# Mutations in a minibinder against an AbrB/MazE/SpoVT family protein

The target was an AbrB/MazE/SpoVT family DNA-binding domain-containing protein.

Target sequence: MIGPIGITLRQAEDHFDFIMDLTESQHVCWKIVRPDGKSAMMVPVNEIPPVADEIQQQAEEFRKKFLEENAT

Starting binder sequence: SMRAVRDELLSLASKLGFVSEFRFEDANPSGSILRGSLDIARRDSKGRFLSIYYSAEGKSEAEVTDLLEIFVSLLRKQVARQ

The two are predicted to dock like this:
Amino acid sequence: MIGPIGITLRQAEDHFDFIMDLTESQHVCWKIVRPDGKSAMMVPVNEIPPVADEIQQQAEEFRKKFLEENAT
Amino acid sequence: SMRAVRDELLSLASKLGFVSEFRFEDANPSGSILRGSLDIARRDSKGRFLSIYYSAEGKSEAEVTDLLEIFVSLLRKQVARQ
Repeated sequence: MIGPIGITLRQAEDHFDFIMDLTESQHVCWKIVRPDGKSAMMVPVNEIPPVADEIQQQAEEFRKKFLEENAT
Repeated sequence: SMRAVRDELLSLASKLGFVSEFRFEDANPSGSILRGSLDIARRDSKGRFLSIYYSAEGKSEAEVTDLLEIFVSLLRKQVARQ
């Protein structure tokens, strides 16, 4: 997993297809930032573990919860 | 509401051709902090390839809704471009 790469919300809007393709093909993690400084993350979910430990642990926790809740 | 935002995000992702599920989890025992993900994949993909992940530690429900609007704004723009 590469990143997180910081981008503005405008950049994410303008280059969405590129961002999604790169996330799928290159496992890029993105941090999307609003002008007011608030942010959210797009994190790849795949069969290959991410390389960034703190982001990987949070992403794996949510993936596990997501998979468990899908059984219901 | 958070449910309304969740439902809108799922609808937008579907219009863009993604298969998706969205989850919230309250990570704070005091009750108002949320973490969530929108897990998505293209229909032709072997599996899920993206989690839109956020942490709302120390934020009110209104502030969390504002953060989720980042993704609503993003996806609405893409649907409008179709």

All structures and the effects of every mutation were computed, not measured.

## Round 1: Phe71Trp

Phe71, in binder helix 2, rested against target Ala40. Relative to the starting design, Phe71Trp left the predicted association about the same and was not kept. The larger ring also reached target Ile32, Met41 and Met42, but the binder shifted and its Arg42 lost a salt bridge. Gains and losses may have cancelled.

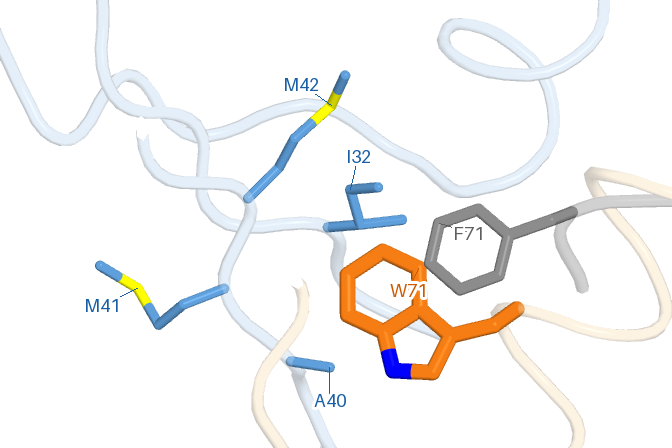
Phe71Trp beside target Ile32, Ala40, Met41 and Met42, with the old side chain gray, the new one orange and target residues blue. Each close-up shows one of several predicted models, with close polar atoms joined by dashes; some don't hold up in repeat predictions, and the text doesn't count them.

## Round 2: Arg42Ala

Arg42, in binder strand 2, formed a salt bridge with target Asp21. Arg42Ala seemed to diminish predicted affinity and was dropped. The variant could not be placed reliably on the target. Losing the charge may have mattered, although the bridge itself had disappeared in round 1 without net cost.

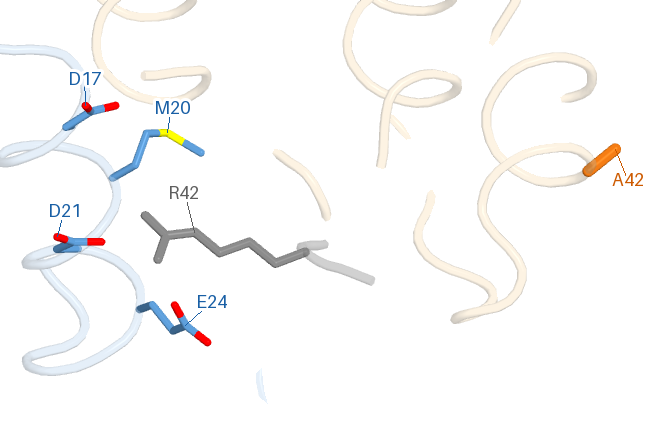
Arg42Ala overlaid near target Asp17, Met20, Asp21 and Glu24.

## Round 3: Tyr54Phe

Tyr54, in binder strand 3, had no consistent target contact. Tyr54Phe was predicted to enhance affinity greatly, and the variant became the working design. Phe54 packed against target Met42, and the binder shifted, bringing its Leu50 to target Glu24 and its Ile52 to target Met20 and Thr23. Removing the hydroxyl probably let the ring settle into a nonpolar site.

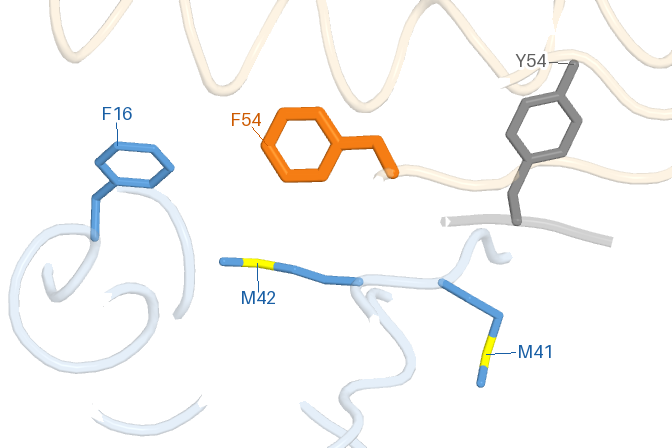
Tyr54Phe beside target Phe16, Met41 and Met42.

## Round 4: Phe54Leu

The binder's new Phe54 lay against target Met42. Relative to the working design, Phe54Leu greatly weakened the predicted association, so phenylalanine stayed. No dependable binding arrangement emerged. Leucine is also nonpolar, suggesting that the site needed the size and flat shape of a ring.

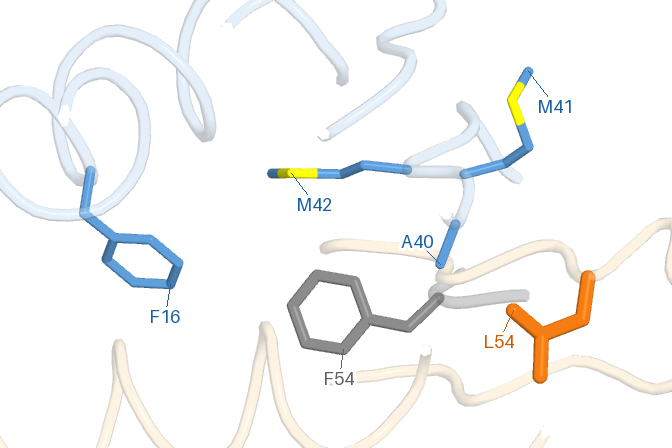
Phe54Leu overlaid near target Phe16, Ala40, Met41 and Met42.

## Round 5: Ser73Val

Ser73, in binder helix 2, hydrogen-bonded to target Glu13. Ser73Val seemed to leave modelled affinity intact and was not adopted. Valine touched target Leu9 instead, and this nonpolar contact may have offset the lost bond.

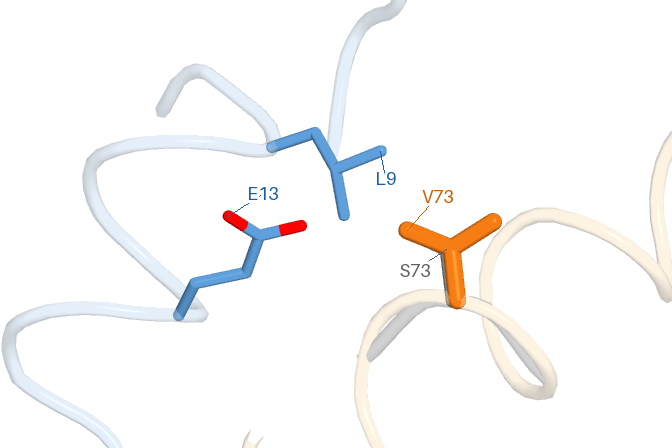
Ser73Val beside target Leu9 and Glu13.

## Round 6: Leu75Trp

Leu75, in binder helix 2, contacted target Phe16. Compared with the working design, Leu75Trp was predicted to preserve affinity, and leucine was retained. Tryptophan met the same partner, while one salt bridge formed elsewhere and another broke. The extra bulk apparently added little.

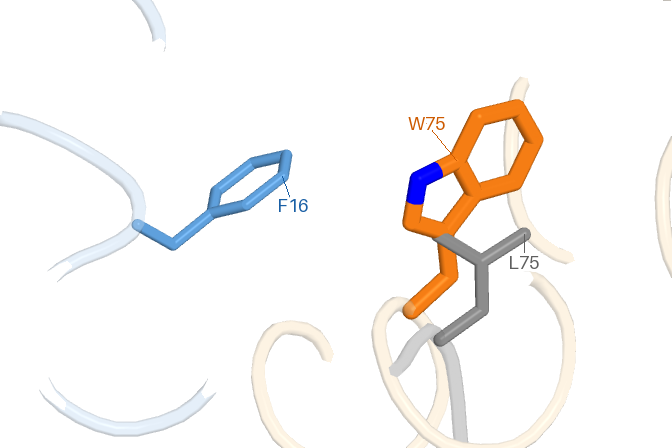
Leu75Trp beside target Phe16.

## Round 7: Phe71Tyr

Binder Phe71 now touched target Ala40 and Met41. Phe71Tyr sharply weakened the computed association and was discarded. Tyrosine still contacted Ala40 and hydrogen-bonded to the Met41 backbone. Because the larger tryptophan had been tolerated in the starting design, the cost of burying a hydroxyl was a likelier cause than size.

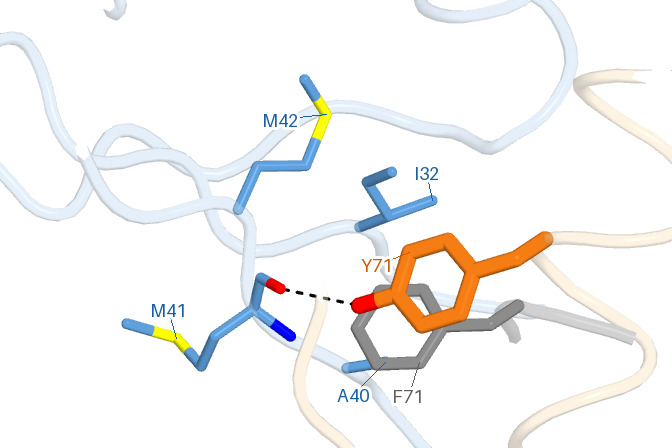
Phe71Tyr beside target Ile32, Ala40, Met41 and Met42.

## Round 8: Gln78Phe

Gln78, in binder helix 2, hydrogen-bonded to the backbone of target Glu13 and leaned on target Phe16. Gln78Phe seemed to diminish predicted affinity severely and was rejected. The variant's placement was uncertain. Phenylalanine cannot supply the amide's hydrogen bond, and its ring may have crowded the target helix.

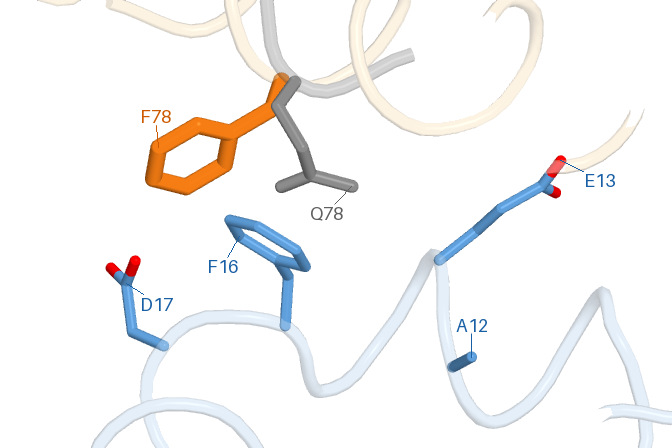
Gln78Phe overlaid near target Ala12, Glu13, Phe16 and Asp17.

## Round 9: Ala56Lys

Ala56, in binder strand 3, only grazed target Ala40. Ala56Lys was predicted to reduce affinity greatly and was not kept. Lysine found no lasting partner, and the binder moved, losing strand contacts with target Met20, Glu24 and Val45. A long, charged side chain probably did not fit the earlier arrangement.

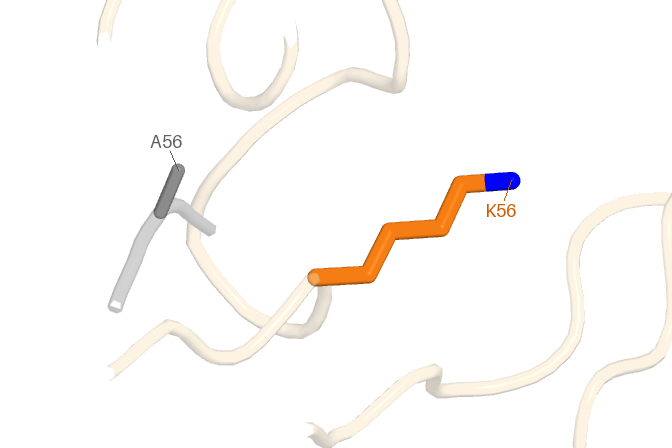
Ala56Lys, with no target residue close enough to be drawn.

## Round 10: Ile52Ala

Ile52, in binder strand 3, contacted target Met20, Thr23 and Met42. Relative to the working design, Ile52Ala strengthened the predicted association and was carried forward. Alanine still touched both methionines, binder Phe18 regained contact with target Phe16, and binder Ser51 gained a hydrogen bond to target Glu24. The smaller side chain may have let its surroundings fit more closely.

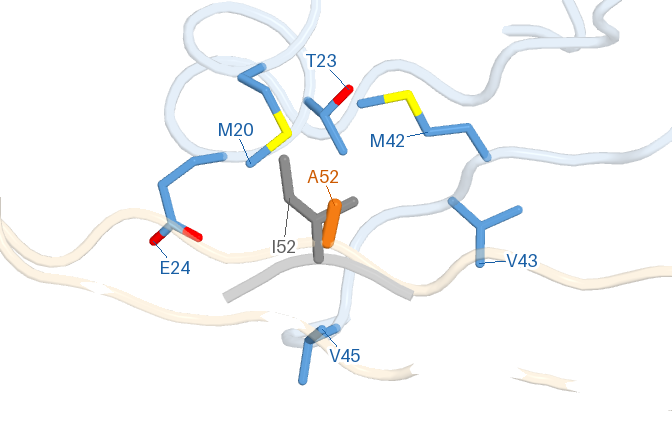
Ile52Ala beside target Met20, Thr23, Glu24 and Met42.

## Round 11: Arg48Met

Arg48, in binder strand 3, had no persistent partner on the target. Arg48Met seemed to diminish modelled affinity greatly and was dropped. Methionine lodged against target Met20 and Glu24, while binder Ile40 and Leu50 lost their respective contacts with those residues. It may have competed with them and drawn the binder into a poorer position.

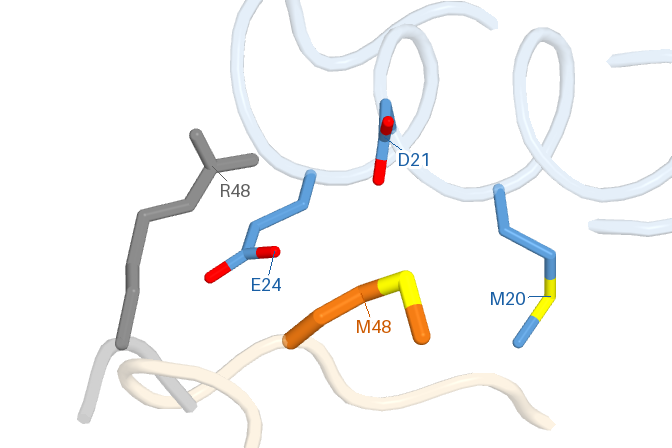
Arg48Met beside target Met20, Asp21 and Glu24.

## Round 12: Ser55Val

Ser55, in binder strand 3, shared a backbone hydrogen bond with target Met41. Ser55Val was predicted to preserve affinity, and the working design stayed unchanged. The bond persisted, probably because it involved no side-chain atoms and valine suits strands.

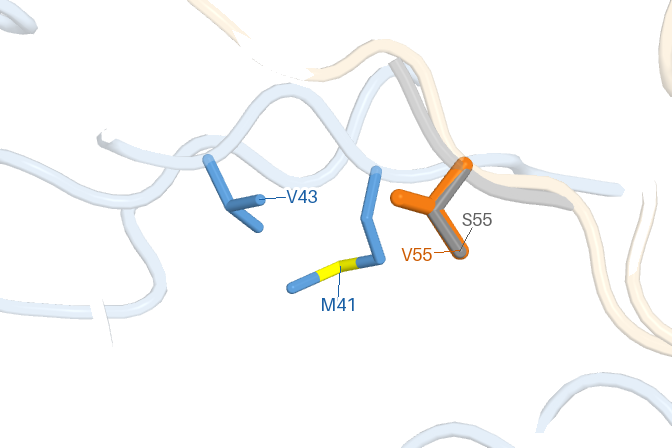
Ser55Val beside target Met41 and Val43.

## Round 13: Ile70Trp

Ile70, in binder helix 2, sat among target Ile32, Arg34 and Ser39. Ile70Trp greatly weakened the computed association and was rejected. No reliable complex was predicted. The bulky indole was probably too large for the space isoleucine filled.

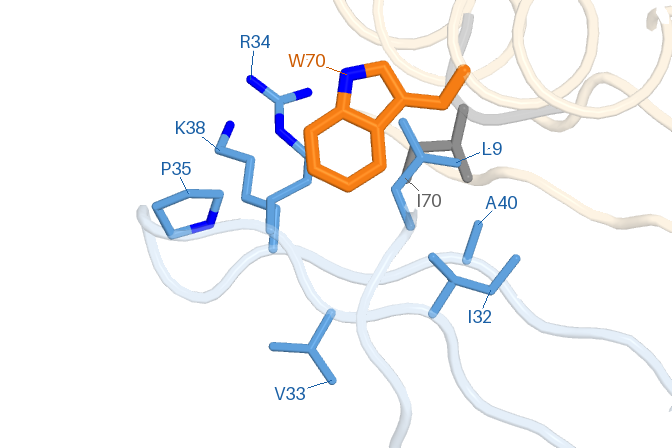
Ile70Trp near target Leu9, Ile32, Arg34, Lys38 and Ala40.

## Round 14: Ser51Arg

Ser51, in binder strand 3, touched target Val45 and hydrogen-bonded to target Glu24 through both backbone and side chain. Ser51Arg seemed to leave predicted affinity intact and was not adopted. Of those contacts, only the side-chain bond was lost. A new salt bridge between binder Arg42 and target Asp17 may have compensated.

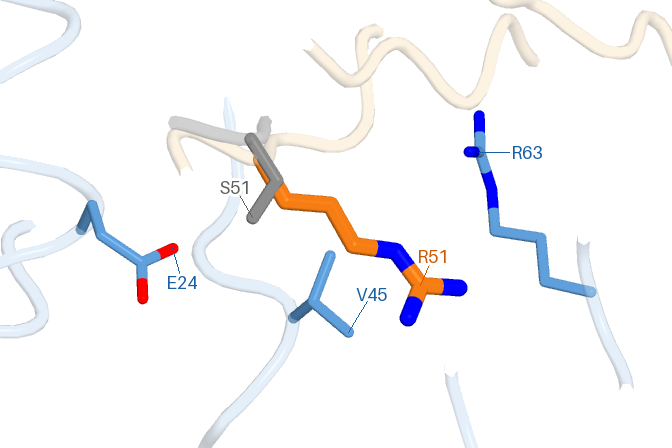
Ser51Arg beside target Glu24, Val45 and Arg63.

## Round 15: Ser55Phe

Binder Ser55 still paired with the backbone of target Met41. Compared with the working design, Ser55Phe was predicted to reduce affinity sharply and was discarded. The ring packed against Met41, but the binder shifted and the backbone bond disappeared. Unlike valine, phenylalanine was apparently bulky enough to disturb the strand pairing.

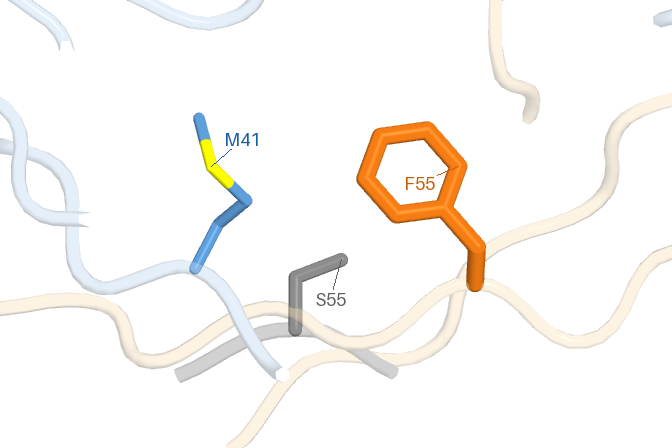
Ser55Phe beside target Met41.

## Round 16: Tyr53Arg

Tyr53, in binder strand 3, lay against target Val43 and shared a backbone hydrogen bond with it. Tyr53Arg strengthened the predicted association and joined the working design. Arginine kept both interactions, while binder Leu50 lost contact with target Glu24. These contacts did not explain the gain.

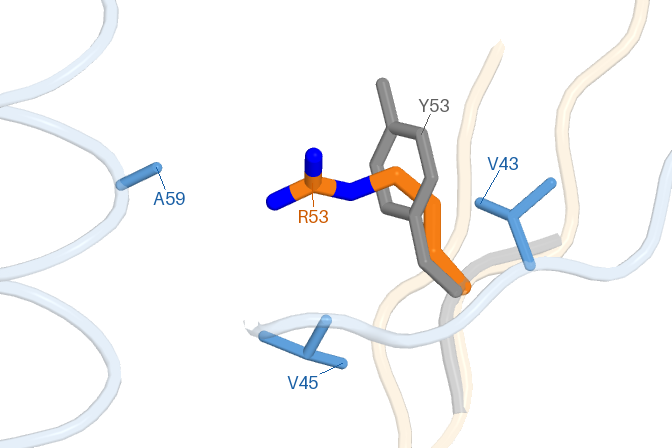
Tyr53Arg beside target Val43, Val45 and Ala59.

## Round 17: Arg23Val

Arg23, in binder strand 1, lightly brushed target Phe62. Arg23Val seemed to leave modelled affinity intact and was not kept. Valine made no regular target contact, and binder Arg48 lost a salt bridge it had by then formed with target Asp21. Neither interaction appeared essential.

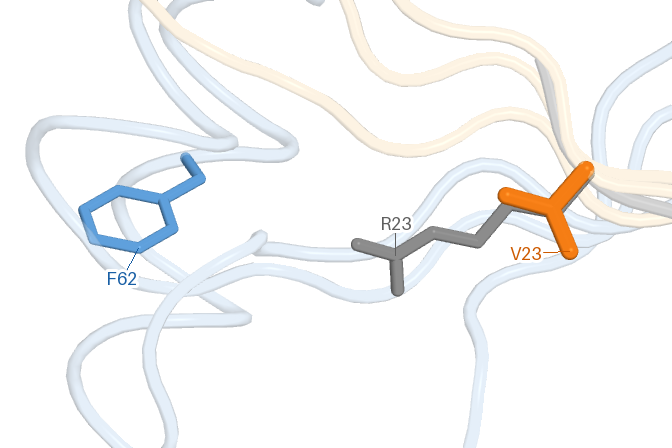
Arg23Val near target Phe62.

## Tyr54Phe, Ile52Ala and Tyr53Arg combined

The best design carried Tyr54Phe, Ile52Ala and Tyr53Arg. Its interface was modelled with confidence, and its predicted binding was far better than that of the starting design.

Final binder sequence: SMRAVRDELLSLASKLGFVSEFRFEDANPSGSILRGSLDIARRDSKGRFLSARFSAEGKSEAEVTDLLEIFVSLLRKQVARQ

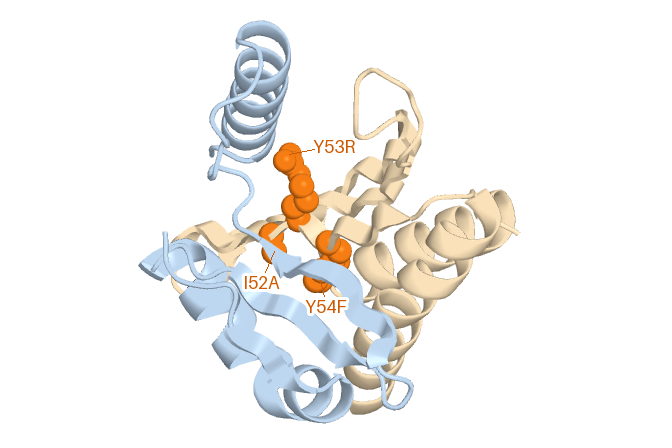
The final complex, with the target pale blue, the binder pale orange and side chains that differ from the start as orange spheres.

## What the predictions favored

The predictions favored an interface carried by binder strand 3 and helix 2. In the strand, positions 53 and 55 paired with the backbones of target Val43 and Met41. Arginine was preferred to tyrosine at 53, and a compact serine or valine suited 55. Phenylalanine at 54 and a small alanine at 52 best covered the nonpolar patch of target Phe16, Met20 and Met42.

In the helix, the favored residues were a medium-sized nonpolar Ile70 against target Ile32, a hydroxyl-free aromatic at 71 over target Ala40, and Gln78 bonding to the target Glu13 backbone. Binder positions 23, 51, 73 and 75 each tolerated the one substitution tried.

The predictions disfavored tyrosine at binder positions 54 and 71, leucine at 54, bulky rings at 55, 70 and 78, lysine at 56, and the nonpolar replacements tried for Arg42 and Arg48. Overall, they rewarded a close fit with intact backbone bonds more than added bulk or extra contacts.